Q: The target is a MarR family transcriptional regulator from Eubacteriales: MIEDYKRKAIKNITDFYAIFQKEVLDIFPGNIPELTPLLSKALFEIYYTENITPSILTRRLAITVPNTSRCLQKLGDLGYINKVKDENDKRITHIKLTEEGIKLVEKSISYMDEVMLNRLSLLKMDELERLSGAFMTIRELFDKIGVLHQAK

The starting minibinder is: KKRSSLFYFFSFSFIKFLIPLMKSLPVDPAITRALDSAEREVNRLSSDPDASDDENESFQARFDRLVAEYRRKLQ

Predicted starting complex, target first:
């Protein structure tokens, strides 16, 4: 029955929640004490999107324009970003990471990669293949859900 | 051990995904009310750069207990 499959899926996802917090999410470095979760997201969006503008960042963060402005102020006060006017149109402002901002993000990425690889090294090859297959299935089904949701 | 802000960013993202799923298969009206309250709190913590968490017990710890209670009732 569909209800039985739904119940089993929710049980498995809630079981995974505890494992995900402990074994996956604990890979992140604890060396950014002044950043809230939102500020960390903003910093990574700025890193991955060259010449991001405040308006694009607002859409990426899915927050209000005033709250984006507050995020940028806080990151600027911490020395992680600069606002840079576009050379061709001075009405356009780009957000760039400072040297300290780049160091912070890249150190975080390197730490996460190292920890994750060390944890994955505990698995045998066949277990790694099963894990990879499971993530492929998750991606496939969630992509399908996203397509069906958009069709509404 | 003090958790990274990145830990909380991804945890809050998963919590935002998980809450509607748990509400779609309710197990107890009190838990559903707690899930509604948790949804407001995670949105506040993840959307307002000035928002702060409770200093005595984190939202994360409170939500972990809520998931555990939901799981017990689900069985």
């Amino acid at each position: 029955m569909i209800e039985d499959y739904k119940r089993k899926a929710i049980k498995n996802i809630t079981d995974f929640y505890a494992i995900f917090q402990k074994e996956v999410l604990d890979i992140f470095p604890g060396n950014i004490p002044e950043l809230t979760p939102l500020l960390s997201k903003a910093l990574f969006e700025i890193y991955y999107t060259e010449n991001i503008t405040p308006s694009i960042l607002t859409r990426r963060l899915a927050i209000t324009v005033p709250n984006t402005s507050r995020c940028l102020q806080k990151l600027g006060d911490l020395g992680y970003i600069n606002k840079v006017k576009d050379e061709n149109d001075k009405r356009i402002t780009h957000i760039k990471l400072t040297e300290e901002g780049i160091k912070l993000v890249e150190k975080s990425i390197s730490y996460m990669d190292e920890v994750m690889l060390n944890r994955l090294s505990l698995l045998k090859m066949d277990e790694l293949e099963r894990l990879s297959g499971a993530f492929m299935t998750i991606r496939e089904l969630f992509d399908k859900i996203g397509v069906l949701h958009q069709a509404k | 051990k003090k958790r990274s802000s990145l830990f909380y960013f991804f945890s809050f993202s998963f919590i935002k995904f998980l809450i509607p799923l748990m509400k779609s298969l309710p197990v107890d009206p009190a838990i559903t009310r707690a899930l509604d309250s948790a949804e407001r709190e995670v949105n506040r913590l993840s959307s307002d750069p000035d928002a702060s968490d409770d200093e005595n017990e984190s939202f994360q710890a409170r939500f972990d207990r809520l998931v555990a209670e939901y799981r017990r009732k689900l069985q």

How does it sit?

A: Every structure and outcome here is a computer prediction of binding, not a measurement. The binder's first helix lays hydrophobic side chains along target Y17, F20, L25 and F28. Its third helix also covers target Y17, while the loop holding binder P49 and D50 meets target R70 and K74.

Q: The first step changes the binder by R3P and R62A. What happens?

A: It ranks better and becomes the baseline. In the opening loop, R3's salt bridge to target D26 gives way to proline resting against L25, perhaps stiffening the loop. Position 62 has no stable target contact either way, but the changes can't be credited separately.

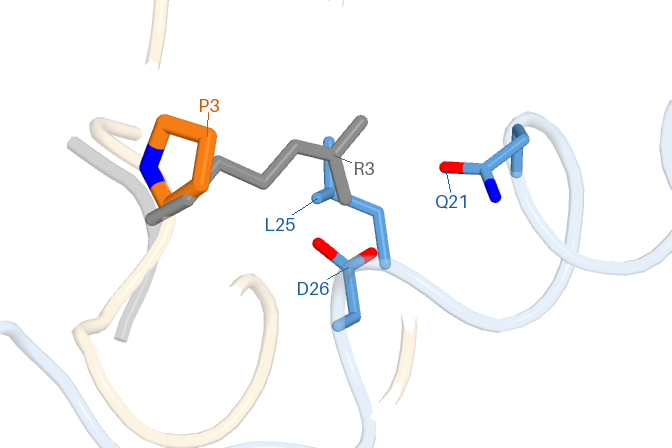
R3P near target Q21, L25 and D26, with the old side chain gray, the new orange and the target blue. Here and below, any dashes link polar atoms that lie close in one sampled model; the text goes by what most predictions agree on, which may be fewer bonds.

Q: What about S4R with S11Q?

A: Computed binding goes down. Loop residue S4 loses its hydrogen bond to target P29's backbone, and S11, in the first helix, loses its bond to target Q21. The longer replacements may fit these polar sites poorly.

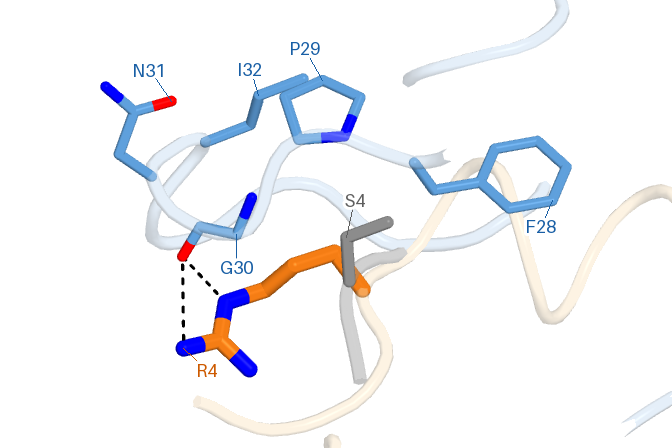
S4R beside target F28 through I32.

Q: And L25I with N56Y?

A: The ranking is about level, so the baseline stays. In the loop after helix one, isoleucine keeps target R7 and I10 and adds K6. Tyrosine adds target T36 to P37, but backbone hydrogen bonds lost elsewhere may offset this.

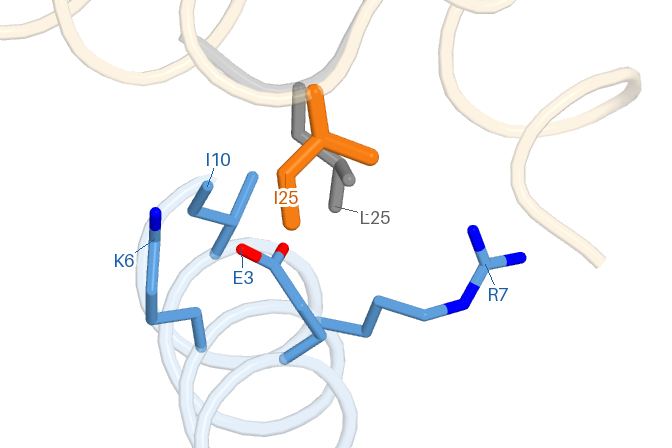
L25I with target E3, K6, R7 and I10.

Q: How do F17W and P49R fare?

A: They rank far worse. Tryptophan still meets target F142, but arginine gives up proline's contact with target L38 and puts positive charge beside R70. Repulsion plausibly contributes, and binder D50 also loses its salt bridge to target K74.

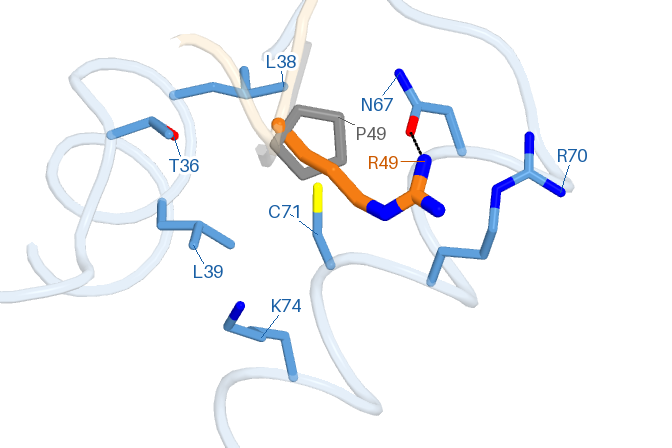
P49R among target L38, N67, R70 and C71.

Q: What do L6H and D64V do?

A: The pair underperforms in silico. Binder L6 nestles against target F28, P29, S40 and F44, whereas the more polar histidine only grazes other residues. Valine, in the third helix, cannot keep D64's hydrogen bond to target Y17.

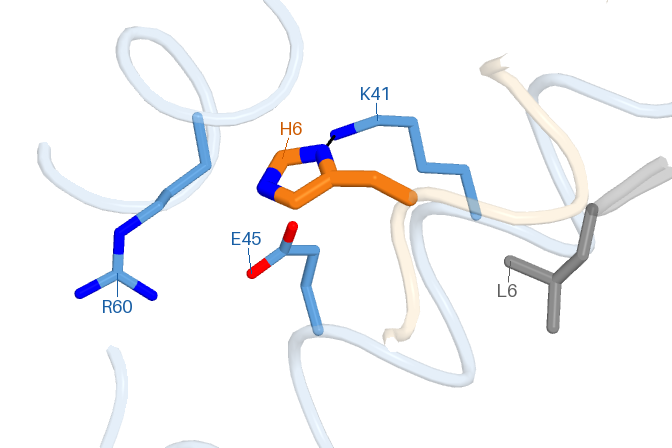
L6H near target K41, E45 and R60, with the old binder overlaid on the new pose.

Q: And F9A with D53Y?

A: This step outperforms the baseline in silico and replaces it. Alanine keeps target P37 but leaves K41, and tyrosine drops D53's hydrogen bond to target N31. Those losses don't explain the gain. Less bulk may seat the first helix better, since binder S5 gains a bond to target L35's backbone and F12 reaches P37.

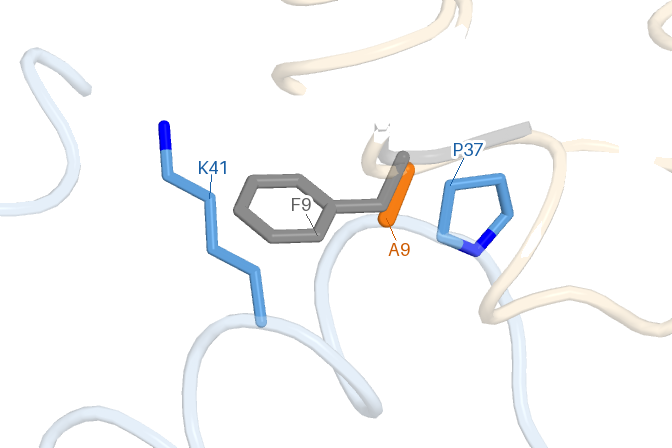
F9A beside target P37 and K41.

Q: What comes of P49D with D50K?

A: They are predicted to destabilize the complex. Aspartate pairs with target R70 but loses proline's contacts with L38 and C71. Lysine replaces D50's salt bridges to target R70 and K74 with a like charge near R70, probably a poor trade.

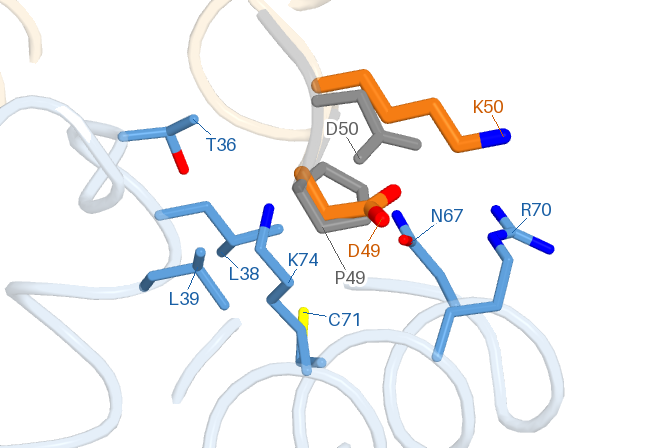
P49D and D50K near target L38, R70, C71 and K74.

Q: How about L21F and F63M?

A: Computed binding drops sharply. Phenylalanine extends from target I13 to A9 and I10, and methionine stays on target Y17. The larger ring may displace the first helix, as binder S11 loses target Q21 and L18 loses Y17.

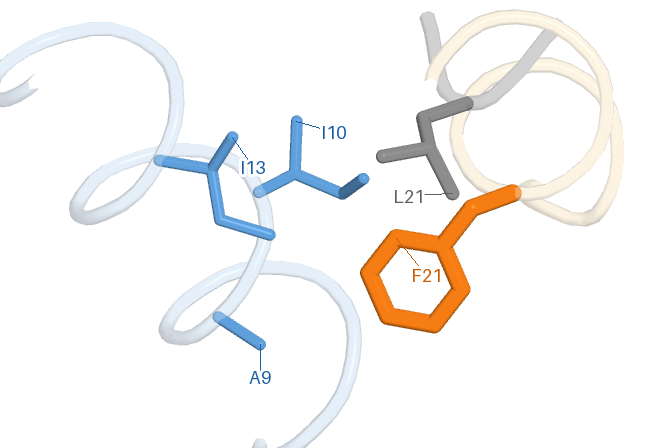
L21F against target A9, I10 and I13.

Q: What about F7K and N56P?

A: They rank worse. Lysine still lies against target L25 and F28, but brings charge to a greasy surface. Proline keeps target P37, though it may strain the third helix.

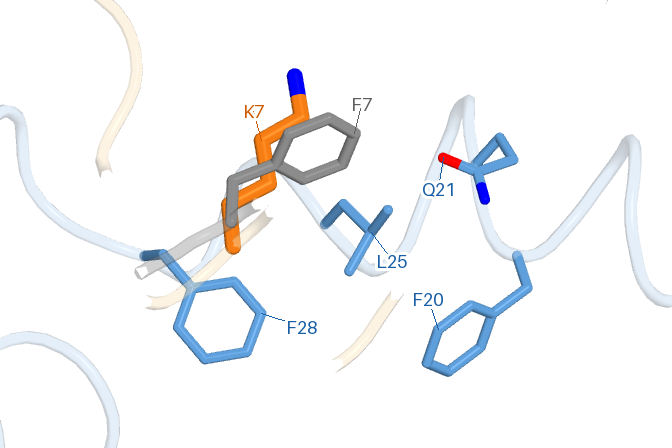
F7K with target F20, Q21, L25 and F28.

Q: And K1E with D48I?

A: The design underperforms in silico. At the binder's tip, glutamate loses K1's hydrogen bonds to target Y111 and F28's backbone. Uncharged isoleucine cannot keep loop residue D48's salt bridge to target R70, and neighboring D50 loses its bridge to K74.

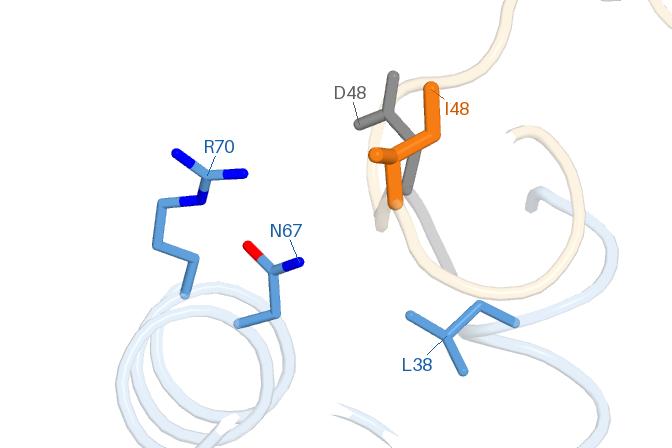
D48I near target L38, N67 and R70.

Q: How do S5D and A51M do?

A: Computed binding falls. At the start of helix one, S5 hydrogen-bonds to target S40 and L35's backbone, while aspartate merely touches T36. Loop position 51 only skims the target either way, so the serine seems the likelier loss.

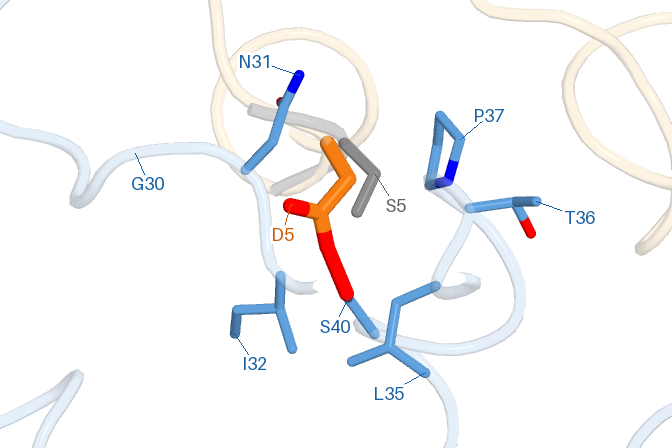
S5D near target L35, T36, P37 and S40.

Q: And S5L with M22L?

A: That ranks much worse. Leucine 5 touches target L35 and makes a backbone bond to N31, but has no hydroxyl for serine's bonds. Farther along the helix, leucine 22 largely loses methionine's contact with target T14.

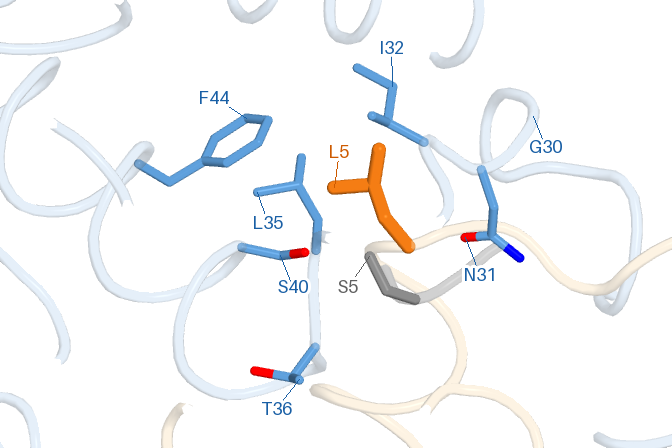
S5L near target N31, L35, T36 and S40.

Q: What follows from S4V and F17Y?

A: The pair is predicted to destabilize the complex, and the pose moves. Valine loses the hydrogen bond to target P29, while tyrosine keeps target F142 and adds V147. As with S4R, losing serine's hydroxyl may matter.

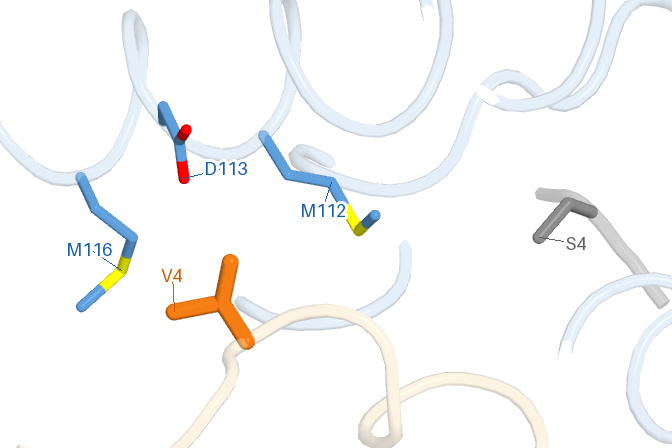
S4V with target M112, D113 and M116, the old binder overlaid on the new pose.

Q: What about R71G with L74A?

A: It underperforms badly in silico. Glycine removes R71's salt bridge to target D15 and hydrogen bond to T14. Alanine loses L74's hold on target R7 and only brushes K11. Together they appear to unmoor the third helix's end.

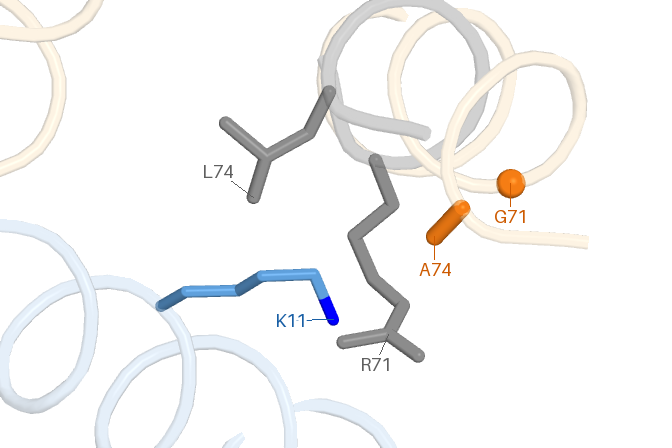
R71G and L74A near target K11, with the old binder overlaid on the new pose.

Q: And Q60T with D64H?

A: Computed binding is essentially unchanged, and the baseline stands. The third helix loses hydrogen bonds to target Y17 and Q21, while histidine finds target A18. Those bonds therefore seem dispensable here.

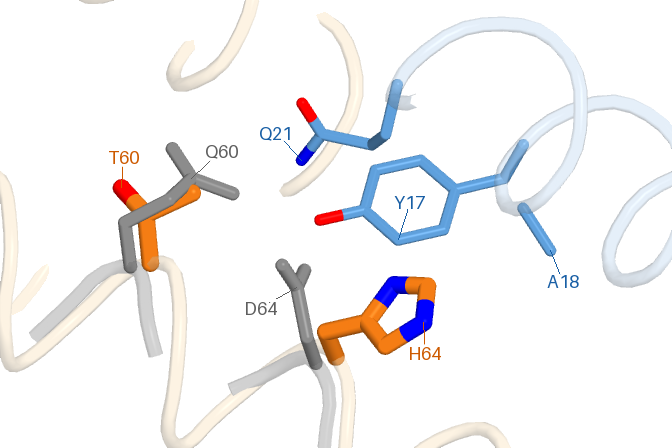
Q60T and D64H near target Y17, A18 and Q21.

Q: How do F10M and P49Q fare?

A: They rank worse. Methionine keeps target F28, though without a flat ring to lay against it. Glutamine gains target L39 and a hydrogen bond to C71's backbone but loses L38, and may leave the loop floppier than proline does.

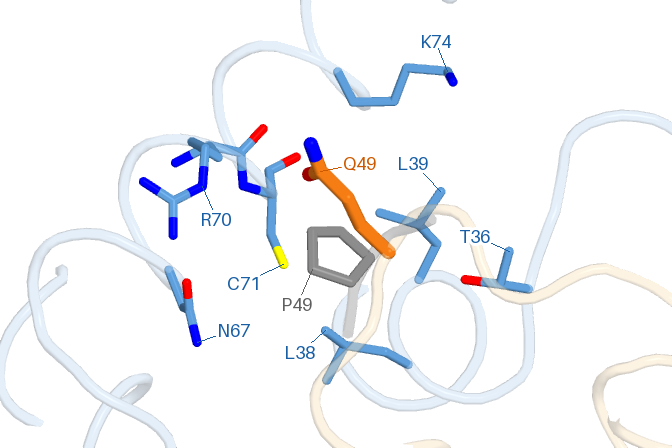
P49Q among target L38, L39, R70 and C71.

Q: And D48L with P49M?

A: Computed binding plunges, and the binder cannot be placed reliably. The old loop paired with target R70 and fitted against L38 and C71. Losing both its charge and its rigidity could be responsible, but there are no trustworthy new contacts to check.

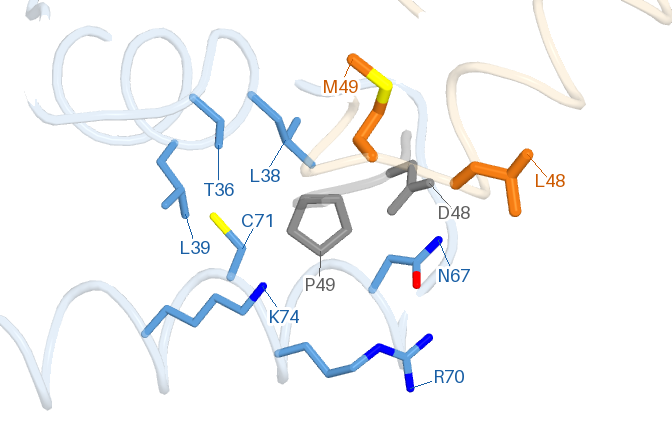
D48L and P49M with target L38, R70, C71 and K74.

Q: What do K1R and Y70F do?

A: The design ranks about the same, so neither is kept. Arginine loses K1's hydrogen bonds, suggesting these alone don't explain the K1E step. In the third helix, phenylalanine keeps target I10 and adds T14 without needing a hydroxyl.

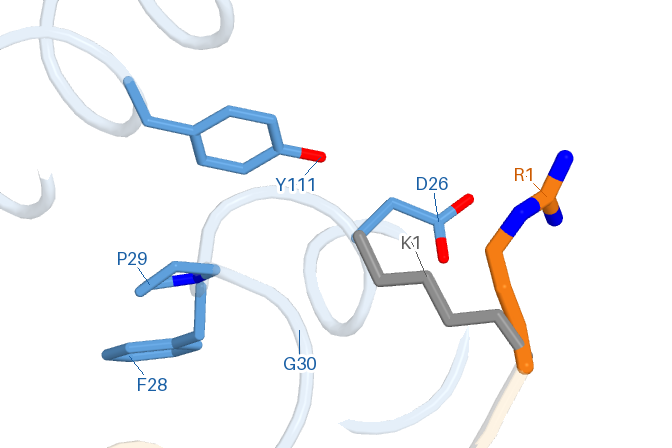
K1R near target D26, F28 and Y111.

Q: What about F14M with D64S?

A: They underperform in silico. Methionine meets the same target residues, F16, Y17 and F20, but may fill this aromatic patch less well. Serine loses the bond to target Y17, although the D64H step tolerates that loss.

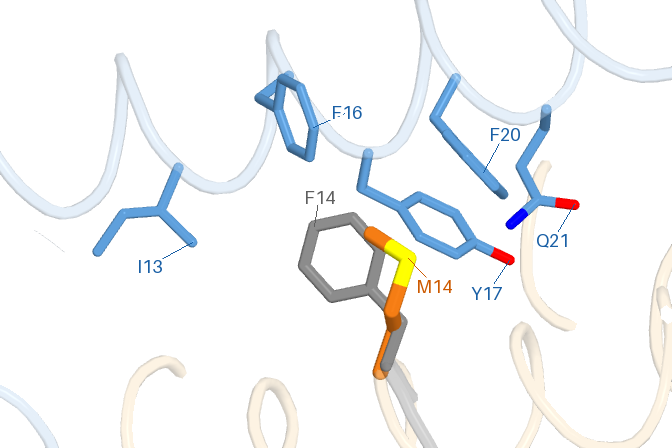
F14M among target I13, F16, Y17, F20 and Q21.

Q: Which design is best overall?

A: The one carrying R3P, R62A, F9A and D53Y, which ranks far better than the start and has a confidently predicted interface: KKPSSLFYAFSFSFIKFLIPLMKSLPVDPAITRALDSAEREVNRLSSDPDASYDENESFQAAFDRLVAEYRRKLQ

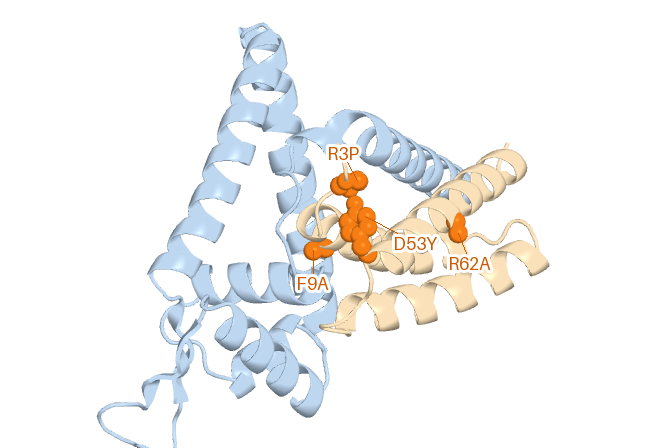
The final complex, with the target pale blue, the binder pale orange and changed side chains as orange spheres.

Q: So what does this target want from a binder?

A: With changes always paired, individual roles are inferences. The predictions favor a hydrophobic first helix, with binder L6, F7 and F10 around target F28, F14 against target F16, Y17 and F20, and L21 on target I13. They favor small serines at binder positions 4 and 5 for hydrogen bonding, and accommodate proline at 3 and alanine at 9.

Facing target R70 and K74, they favor acidic D48 and D50 flanking a compact P49. In the third helix, they favor R71 against target D15 and L74 against target R7 and K11, while positions 60 and 70 look more forgiving.

They disfavor positive charge near target R70, polar residues on the hydrophobic face, extra bulk at binder positions 17 and 21, and trimming away the side chains at 71 and 74.